Exploring antibody substitutions against an RNA-binding S4 domain

The target is an RNA-binding S4 domain-containing protein from Alphaproteobacteria: MPETPTEGLRLDKWLWRARFFKTRGLAAKTAEKGFRLNGERSRKTHALVRPGDVLTFRQGAEVRVVRVRALGTRRGPAPEAATLFEDLDPPTAGAGR

The starting antibody Fv is: VH: EVQLVESGGGLIQPGGSLRLSCAASGFSFSVKEMSWVRQAPGKGLEWVSVINSFGRTYYADSVKGRFTISRDNSKNTLYLQMSSLRAEDTAVYYCARDELIGFDYWGQGTMVTVSS VL: DIQMTQSPFTLSASVGDRVTITCRASQSIIDDLNWYQQKPGKAPKLLIYAADILQSGVPSRFSGSESGTDFTLTISSLQPEDFATYYCQQDRTYPLTFGQGTKVEIK

Backbone model:
Amino acid sequence: MPETPTEGLRLDKWLWRARFFKTRGLAAKTAEKGFRLNGERSRKTHALVRPGDVLTFRQGAEVRVVRVRALGTRRGPAPEAATLFEDLDPPTAGAGR
Amino acid sequence: EVQLVESGGGLIQPGGSLRLSCAASGFSFSVKEMSWVRQAPGKGLEWVSVINSFGRTYYADSVKGRFTISRDNSKNTLYLQMSSLRAEDTAVYYCARDELIGFDYWGQGTMVTVSS
Amino acid sequence: DIQMTQSPFTLSASVGDRVTITCRASQSIIDDLNWYQQKPGKAPKLLIYAADILQSGVPSRFSGSESGTDFTLTISSLQPEDFATYYCQQDRTYPLTFGQGTKVEIK
Repeated sequence: MPETPTEGLRLDKWLWRARFFKTRGLAAKTAEKGFRLNGERSRKTHALVRPGDVLTFRQGAEVRVVRVRALGTRRGPAPEAATLFEDLDPPTAGAGR
Repeated sequence: EVQLVESGGGLIQPGGSLRLSCAASGFSFSVKEMSWVRQAPGKGLEWVSVINSFGRTYYADSVKGRFTISRDNSKNTLYLQMSSLRAEDTAVYYCARDELIGFDYWGQGTMVTVSS
Repeated sequence: DIQMTQSPFTLSASVGDRVTITCRASQSIIDDLNWYQQKPGKAPKLLIYAADILQSGVPSRFSGSESGTDFTLTISSLQPEDFATYYCQQDRTYPLTFGQGTKVEIK
């Protein structure tokens, strides 16, 4: 039976492609401090993410909740990166208040 | 703004049942983890239960099998169904929001007294 | 389960004092340690998360630090509004657990 493993991407690489972090190293360091994948706590920066997965992670002082829409092929410009996810809890002025 | 308001507390006899509610407003309830935390009079804080945004639940050993946490995202409401209540369940029950950064918002609490 | 042991249980101090409260985890929790302040009749208030990050709106006289499984909350110069009970709490694994609390009282 073929496994579609394939269509997973390392968490740190995906976060970088989606432009949540400027470098892949910063994404990895942030993930090592803890995140949630489909509601479950993890610190594995090499965890694979797939379309449909829900991620909860820290971005600076904010906590982001996003659904993965696509893995992408590169770190493109901001409009392209925005197509890779759906923001389930978008930040606003005074976010986290 | 973010508000959490508990209700449903009261006096109940041992062995009885009670349902607590927590009405949430001012945030995207459906994507947040929610917990119940209790505090017996004059005592410290005890985590009771959590429900995540996917509906998965966890419980403190002291309440497993007797308490059930649930949520209704259409009503922005968290629930705690308590059964087989004991004197040691007497406490103020807080609902609290948690999304990776500790319990950042708490309700005012509702008092449950279990006494003959 | 991870036990959180706070010390001291009660602390008497004067305004202006440097106050240190410690919390020890029974096993490694990395930096998954939160600190709360609670005043009588009120809900707890989050002060510090991830061992050393101040919650928004918390005065800079509060700080957190860690060494191994030992965690410290420090109030650099105690103010009248800081007389309260303080709790540490780990959020690394379920069940989530709190320390027993440290009551800071007027000397």

Numbering is sequential along each chain. Antibody residues carry a VH or VL label, and unlabelled residues belong to the target. All structures and binding effects here are computed, not measured, and may be mistaken.

The site combines basic side chains (Arg36, Arg41, Arg43), acidic ones (Glu40, Asp89) and a largely hydrophobic strand surface (Phe35, Val54, Thr56, Phe57, Val63, Val65). Each variant is built on and compared with the reference, the best design so far, which is initially the starting Fv.

1. Scoring of VL I30Q + VL R92Q places its predicted binding about level with the reference. In CDR-L1, VL Gln30 packs against Arg43 as the isoleucine did and adds a hydrogen bond. In CDR-L3, VL Gln92 removes a positive charge near Arg43 and only grazes Arg41. Both changes look sensible beside an arginine, yet together they bring no clear gain, and the reference stays.

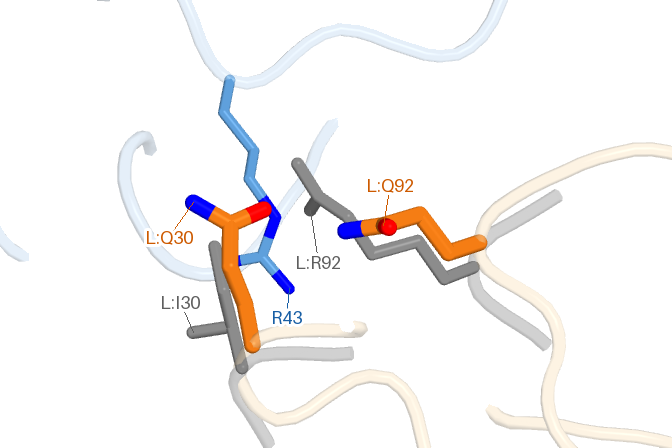
VL I30Q + VL R92Q beside Arg43, with old side chains gray, new ones orange and target residues blue. The close-ups each come from a single predicted structure, whose polar contacts are dashed; the text counts only contacts that most of the models share.

2. Under VH I101F, modelled binding is essentially unaffected. This CDR-H3 side chain leaves Val63 to lie against Lys33, Gly34 and Arg58. An aromatic ring can rest on the long stems of lysine and arginine, but here it seems to trade one patch for another of similar value. The reference is unchanged.

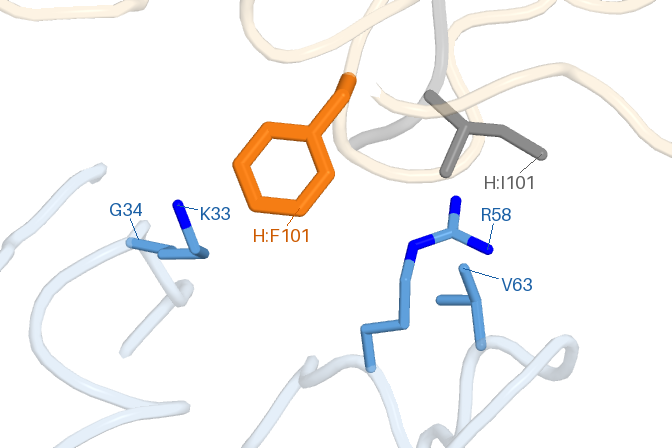
VH I101F with Lys33, Gly34, Arg58 and Val63.

3. For binding, VH E99K + VH I101F + VL I30R is predicted to be beneficial. In CDR-H3, VH Lys99 keeps the glutamate's contact with Val63, hydrogen-bonds through its backbone to Arg36, and reaches Arg97, packing against it and bonding to its backbone. VH Phe101 again moves onto Lys33 and Arg58, while VL Arg30 maintains packing on Arg43 despite their like charges. VH Tyr58 loses its hydrogen bond to Glu40. The lysine's new contacts are a plausible source of the gain, but it is not tested alone. All three substitutions enter the reference.

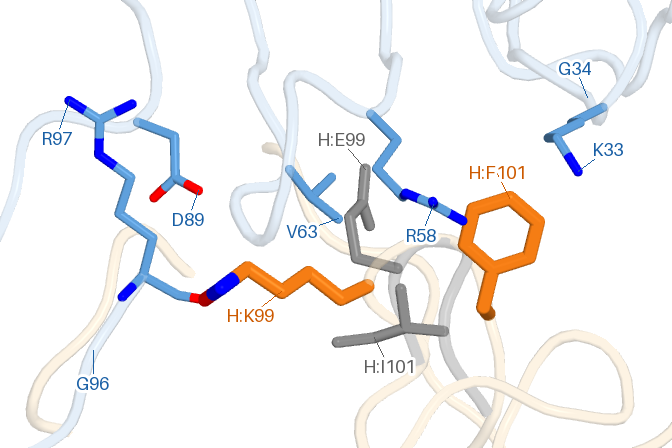
VH E99K + VH I101F with Lys33, Arg58, Val63 and Arg97.

4. If VH V31I is tested, it should come out behind the reference. In CDR-H1, isoleucine touches the same Val65, Leu88 and Asp89 as valine, and VH Tyr58 even regains its bond to Glu40. The contacts do not explain the decline, though the extra carbon may fit poorly. VH Val31 stays.

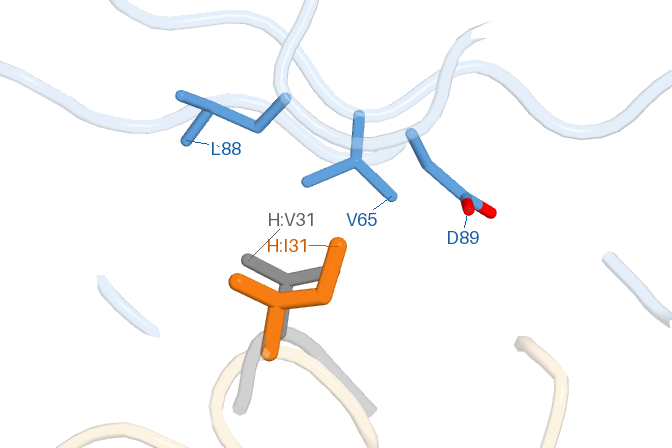
VH V31I with Val65, Leu88 and Asp89.

5. For the VH S28T variant, we'd expect stronger binding than the reference's. In the reference, this CDR-H1 serine only brushes Leu88, Asp89 and Pro90, whereas threonine hydrogen-bonds to Asp89. Its branched side chain may hold the hydroxyl more steadily toward the carboxylate. Although VH Val31 loses contact with Leu88, this variant becomes the reference.

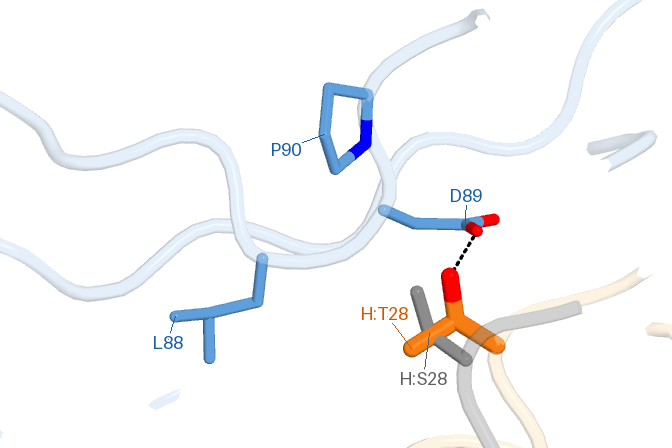
VH S28T with Leu88, Asp89 and Pro90.

6. Scoring puts the predicted binding of VH F27L + VH E33V, both in CDR-H1, roughly level with the reference. Neither side chain at VH position 27 engages the target consistently. VH Val33 still packs on Arg36 but gives up the glutamate's salt bridges to Arg36 and Arg41. Two further salt bridges disappear, while VH Asn52 gains contacts with Gly39 and Glu40 and VH Val31 returns to Leu88. These gains may offset the losses. Neither substitution is kept.

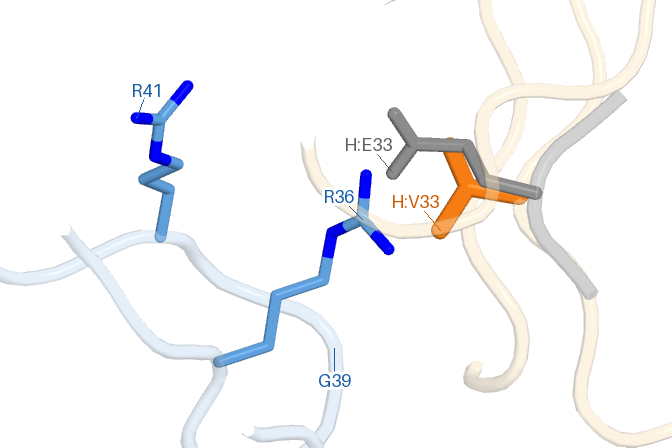
VH E33V with Arg36, Gly39 and Arg41.

7. Under VH V31Y + VL R92Y, predicted binding is much worse. VH Tyr31 stays on Val65 but touches Leu88 in place of Asp89. VL Tyr92 removes the like charge near Arg43 without finding a lasting contact. Since isoleucine is already unfavorable at VH position 31, the bulky ring there is a reasonable suspect, though either substitution could contribute. Both are dropped.

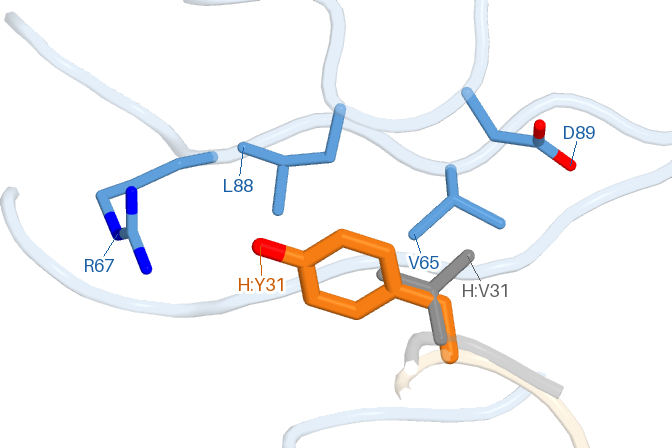
VH V31Y with Val65, Arg67, Leu88 and Asp89.

8. VH G26D + VL D91K is computed to benefit binding. In CDR-H1, VH Asp26 skims Thr92 where glycine skimmed Ala95. In CDR-L3, VL Lys91 preserves the backbone hydrogen bond to Arg41 but puts a positive charge near Arg36 and Arg41, and VH Glu33 and VH Asp98 lose their salt bridges to Arg41. Meanwhile, VH Asp98 gains a backbone bond to Arg36 and VL Ile53 meets Arg58. Simple charge matching would not anticipate this result, which may reflect a resettling of the wider interface. Both substitutions join the reference.

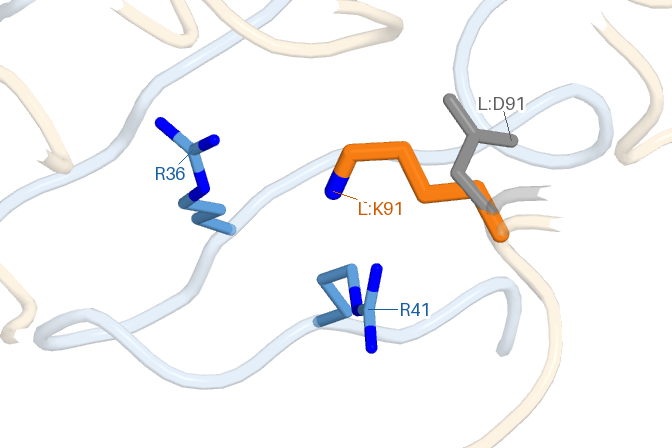
VL D91K with Arg36 and Arg41.

9. If tested, VH R56I + VH F101G should fall far behind the reference. The model cannot place this antibody reliably, so we can only consider what is removed. In CDR-H2, VH Arg56 packs against Glu40 and forms a salt bridge that isoleucine cannot make. Glycine deletes the ring lying on Lys33, Gly34 and Arg58, and may loosen CDR-H3. Either loss could matter, and the reference stands.

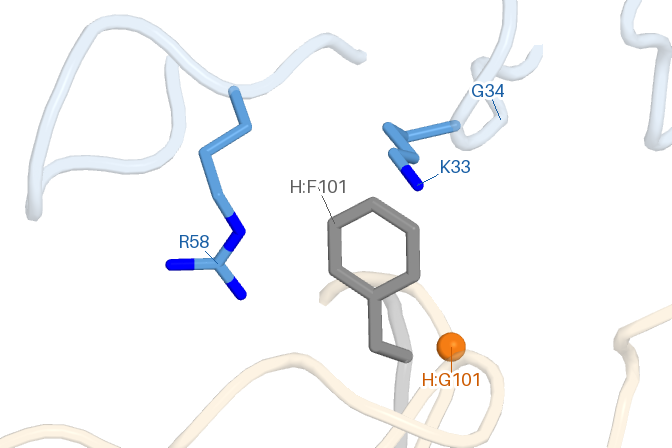
VH F101G with Lys33, Gly34 and Arg58.

10. For VH V31N + VH S53L + VH Y58T, we'd expect weaker binding than the reference's. VH Asn31 retains Val65 and Asp89 and bonds to the Leu88 backbone, but sets a polar amide against a hydrophobic valine. In CDR-H2, VH Leu53 makes little more contact than serine, and the shorter VH Thr58 loses the tyrosine's hydrogen bond to Glu40. Bonds from VH Asn52 to Gly39 and VH Asp98 to Arg36 also go. The cost may be shared, and none of the three is kept.

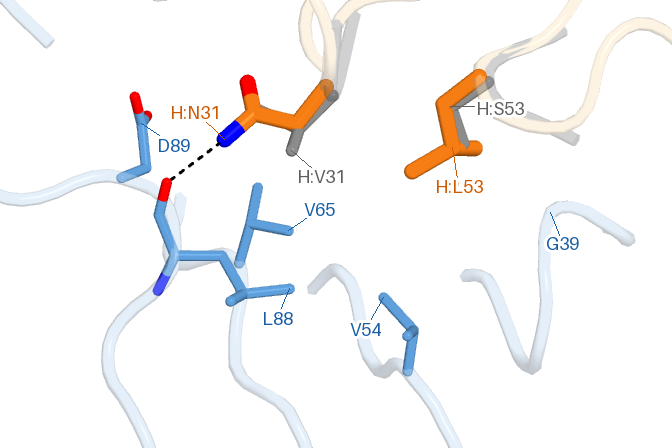
VH V31N + VH S53L with Gly39, Val54, Val65, Leu88 and Asp89.

11. Scoring of VH F54I places it far below the reference in predicted binding. The CDR-H2 phenylalanine covers Asn38, Gly39 and Val54, whereas isoleucine merely grazes Asn38 and Glu40. VH Val31 also loses Asp89, and VH Leu100 loses Thr56. Both side chains are hydrophobic, so shape probably matters: a flat ring can lie close against a glycine-containing loop in a way that a branched chain cannot. VH Phe54 stays.

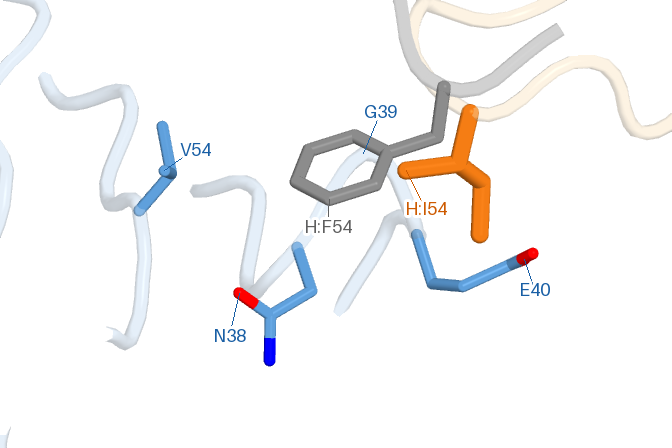
VH F54I with Asn38, Gly39, Glu40 and Val54.

12. Under VH R97P + VL R30Q + VL K91E, modelled binding is far worse. At the base of CDR-H3, VH Pro97 loses only a marginal contact with the target's Arg97, and VL Gln30 largely withdraws from Arg43. VL Glu91 replaces like-charge proximity with packing and a salt bridge to Arg41, but loses the backbone bond. VH Lys99 gains a salt bridge to Asp89, while VH Asn52 loses its bond to Gly39. Proline may distort CDR-H3 enough to outweigh the new charge pairs, though this is not isolated. The reference is retained.

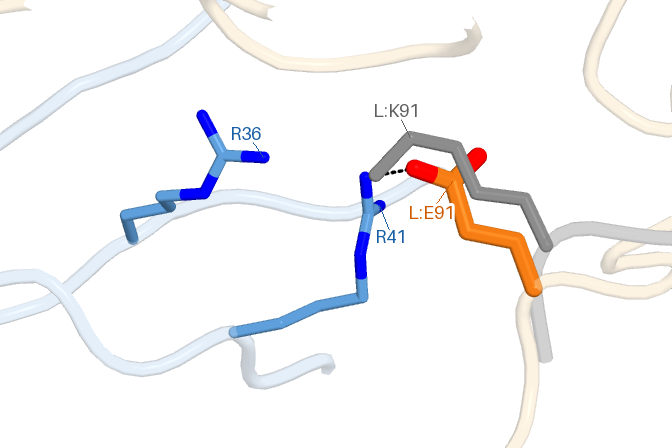
VL K91E with Arg36 and Arg41.

13. For binding, VH K32Y is predicted to be strongly detrimental. This CDR-H1 lysine forms a salt bridge with Asp89. Tyrosine packs against the same aspartate and hydrogen-bonds to it, while VH Val31 shifts from Asp89 to Leu88. A neutral hydroxyl appears to be a poor replacement for the positive charge here, so VH Lys32 stays.

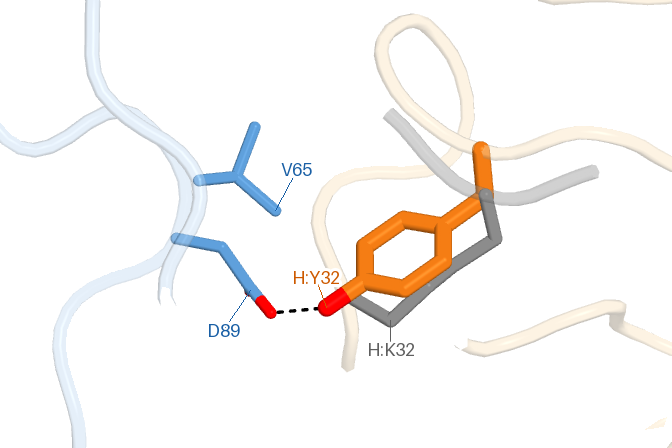
VH K32Y with Val65 and Asp89.

14. If VH D26S is tested, it should come out about level with the reference. The aspartate's faint contact with Thr92 disappears, and serine finds no regular partner. This suggests that the acidic charge matters little, and hints that VL D91K supplied the gain in variant 8. VH Asp26 remains.

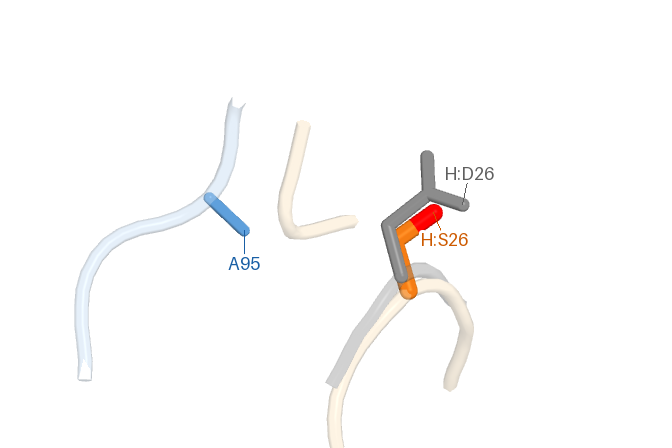
VH D26S near Ala95.

15. For the VH K99D + VL K91Y variant, we'd expect weaker binding than the reference's. VH Asp99 keeps Val63 but loses the lysine's contacts with Arg36 and Arg97. VL Tyr91 preserves the backbone bond, packs on Arg41 and hydrogen-bonds to both Arg36 and Arg41. Those additions apparently fail to compensate. The result fits a preference for lysine over an acid at VH position 99, as in variant 3, without proving it. Both lysines stay.

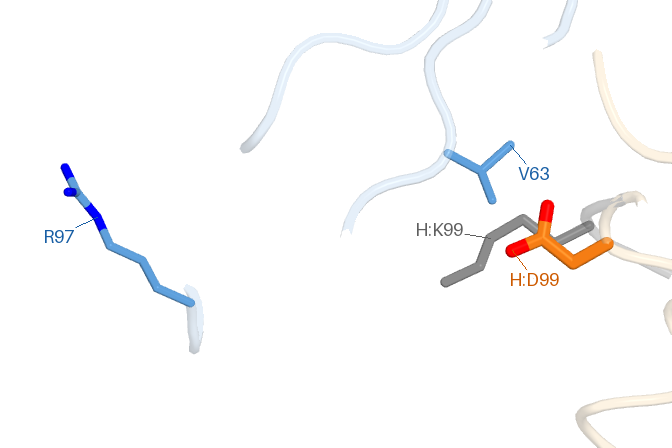
VH K99D with Val63 and Arg97.

16. Scoring of VH N52Q + VH L100T + VL D31N puts its predicted binding far below the reference, with no dependable model of the complex. In the reference, VH Asn52 of CDR-H2 bonds to the Gly39 backbone, and VH Leu100 of CDR-H3 nestles against Phe35, Arg36, Thr56, Phe57 and Val63. VL Asp31 of CDR-L1 forms salt bridges with Lys33 and Arg43. Glutamine lengthens the first, threonine makes the second smaller and more polar, and asparagine neutralizes the third. Their effects cannot be separated, and none is kept.

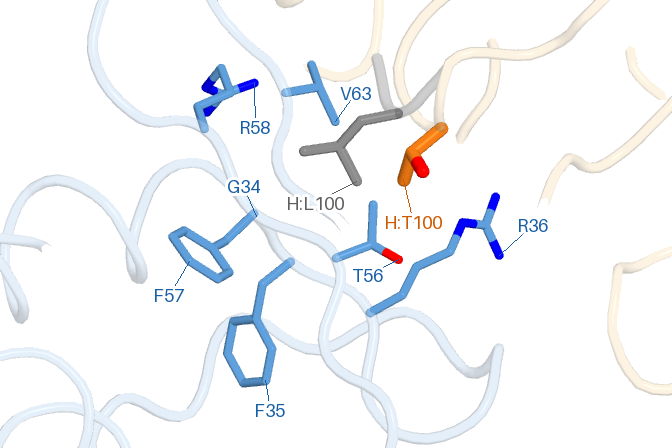
VH L100T with Phe35, Arg36, Thr56, Phe57 and Val63.

The best design is variant 8, which is predicted to bind far better than the starting Fv and has a confidently modelled interface. It carries VH G26D + VH S28T + VH E99K + VH I101F + VL I30R + VL D91K: VH: EVQLVESGGGLIQPGGSLRLSCAASDFTFSVKEMSWVRQAPGKGLEWVSVINSFGRTYYADSVKGRFTISRDNSKNTLYLQMSSLRAEDTAVYYCARDKLFGFDYWGQGTMVTVSS VL: DIQMTQSPFTLSASVGDRVTITCRASQSIRDDLNWYQQKPGKAPKLLIYAADILQSGVPSRFSGSESGTDFTLTISSLQPEDFATYYCQQKRTYPLTFGQGTKVEIK

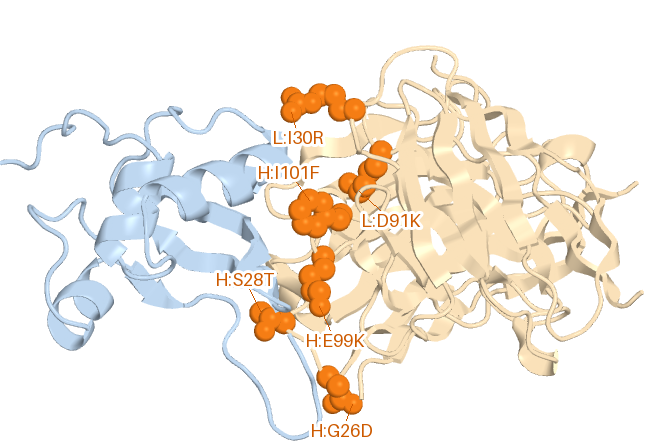
The final complex, with the target pale blue, the antibody pale orange and side chains that differ from the start as orange spheres.

The clearest preferences in these predictions come from single substitutions. Around Asp89, they favor a positive charge at VH Lys32 and a small hydrogen-bond donor at VH Thr28, with compact VH Val31 against Val65. Over Asn38, Gly39 and Val54, they favor the aromatic ring of VH Phe54.

Combined substitutions give less certain support for hydrophobic VH Leu100 on the strand surface, long and basic VH Lys99 reaching Arg97, and a substantial hydrophobic side chain at VH position 101. They also favor keeping VH Asn52, VH Arg56 and VH Tyr58 around Gly39 and Glu40, VL Asp31 between Lys33 and Arg43, and VL Lys91 beside Arg41. VH positions 26, 27 and 33 appear more tolerant.

The predictions argue against enlarging VH Val31, neutralizing VH Lys32 or removing the ring of VH Phe54, and suggest caution with glycine or proline substitutions in CDR-H3. They also discourage designing by charge matching alone, since near Arg36, Arg41 and Arg43, variants that remove a like charge or add a salt bridge need not have better predicted binding.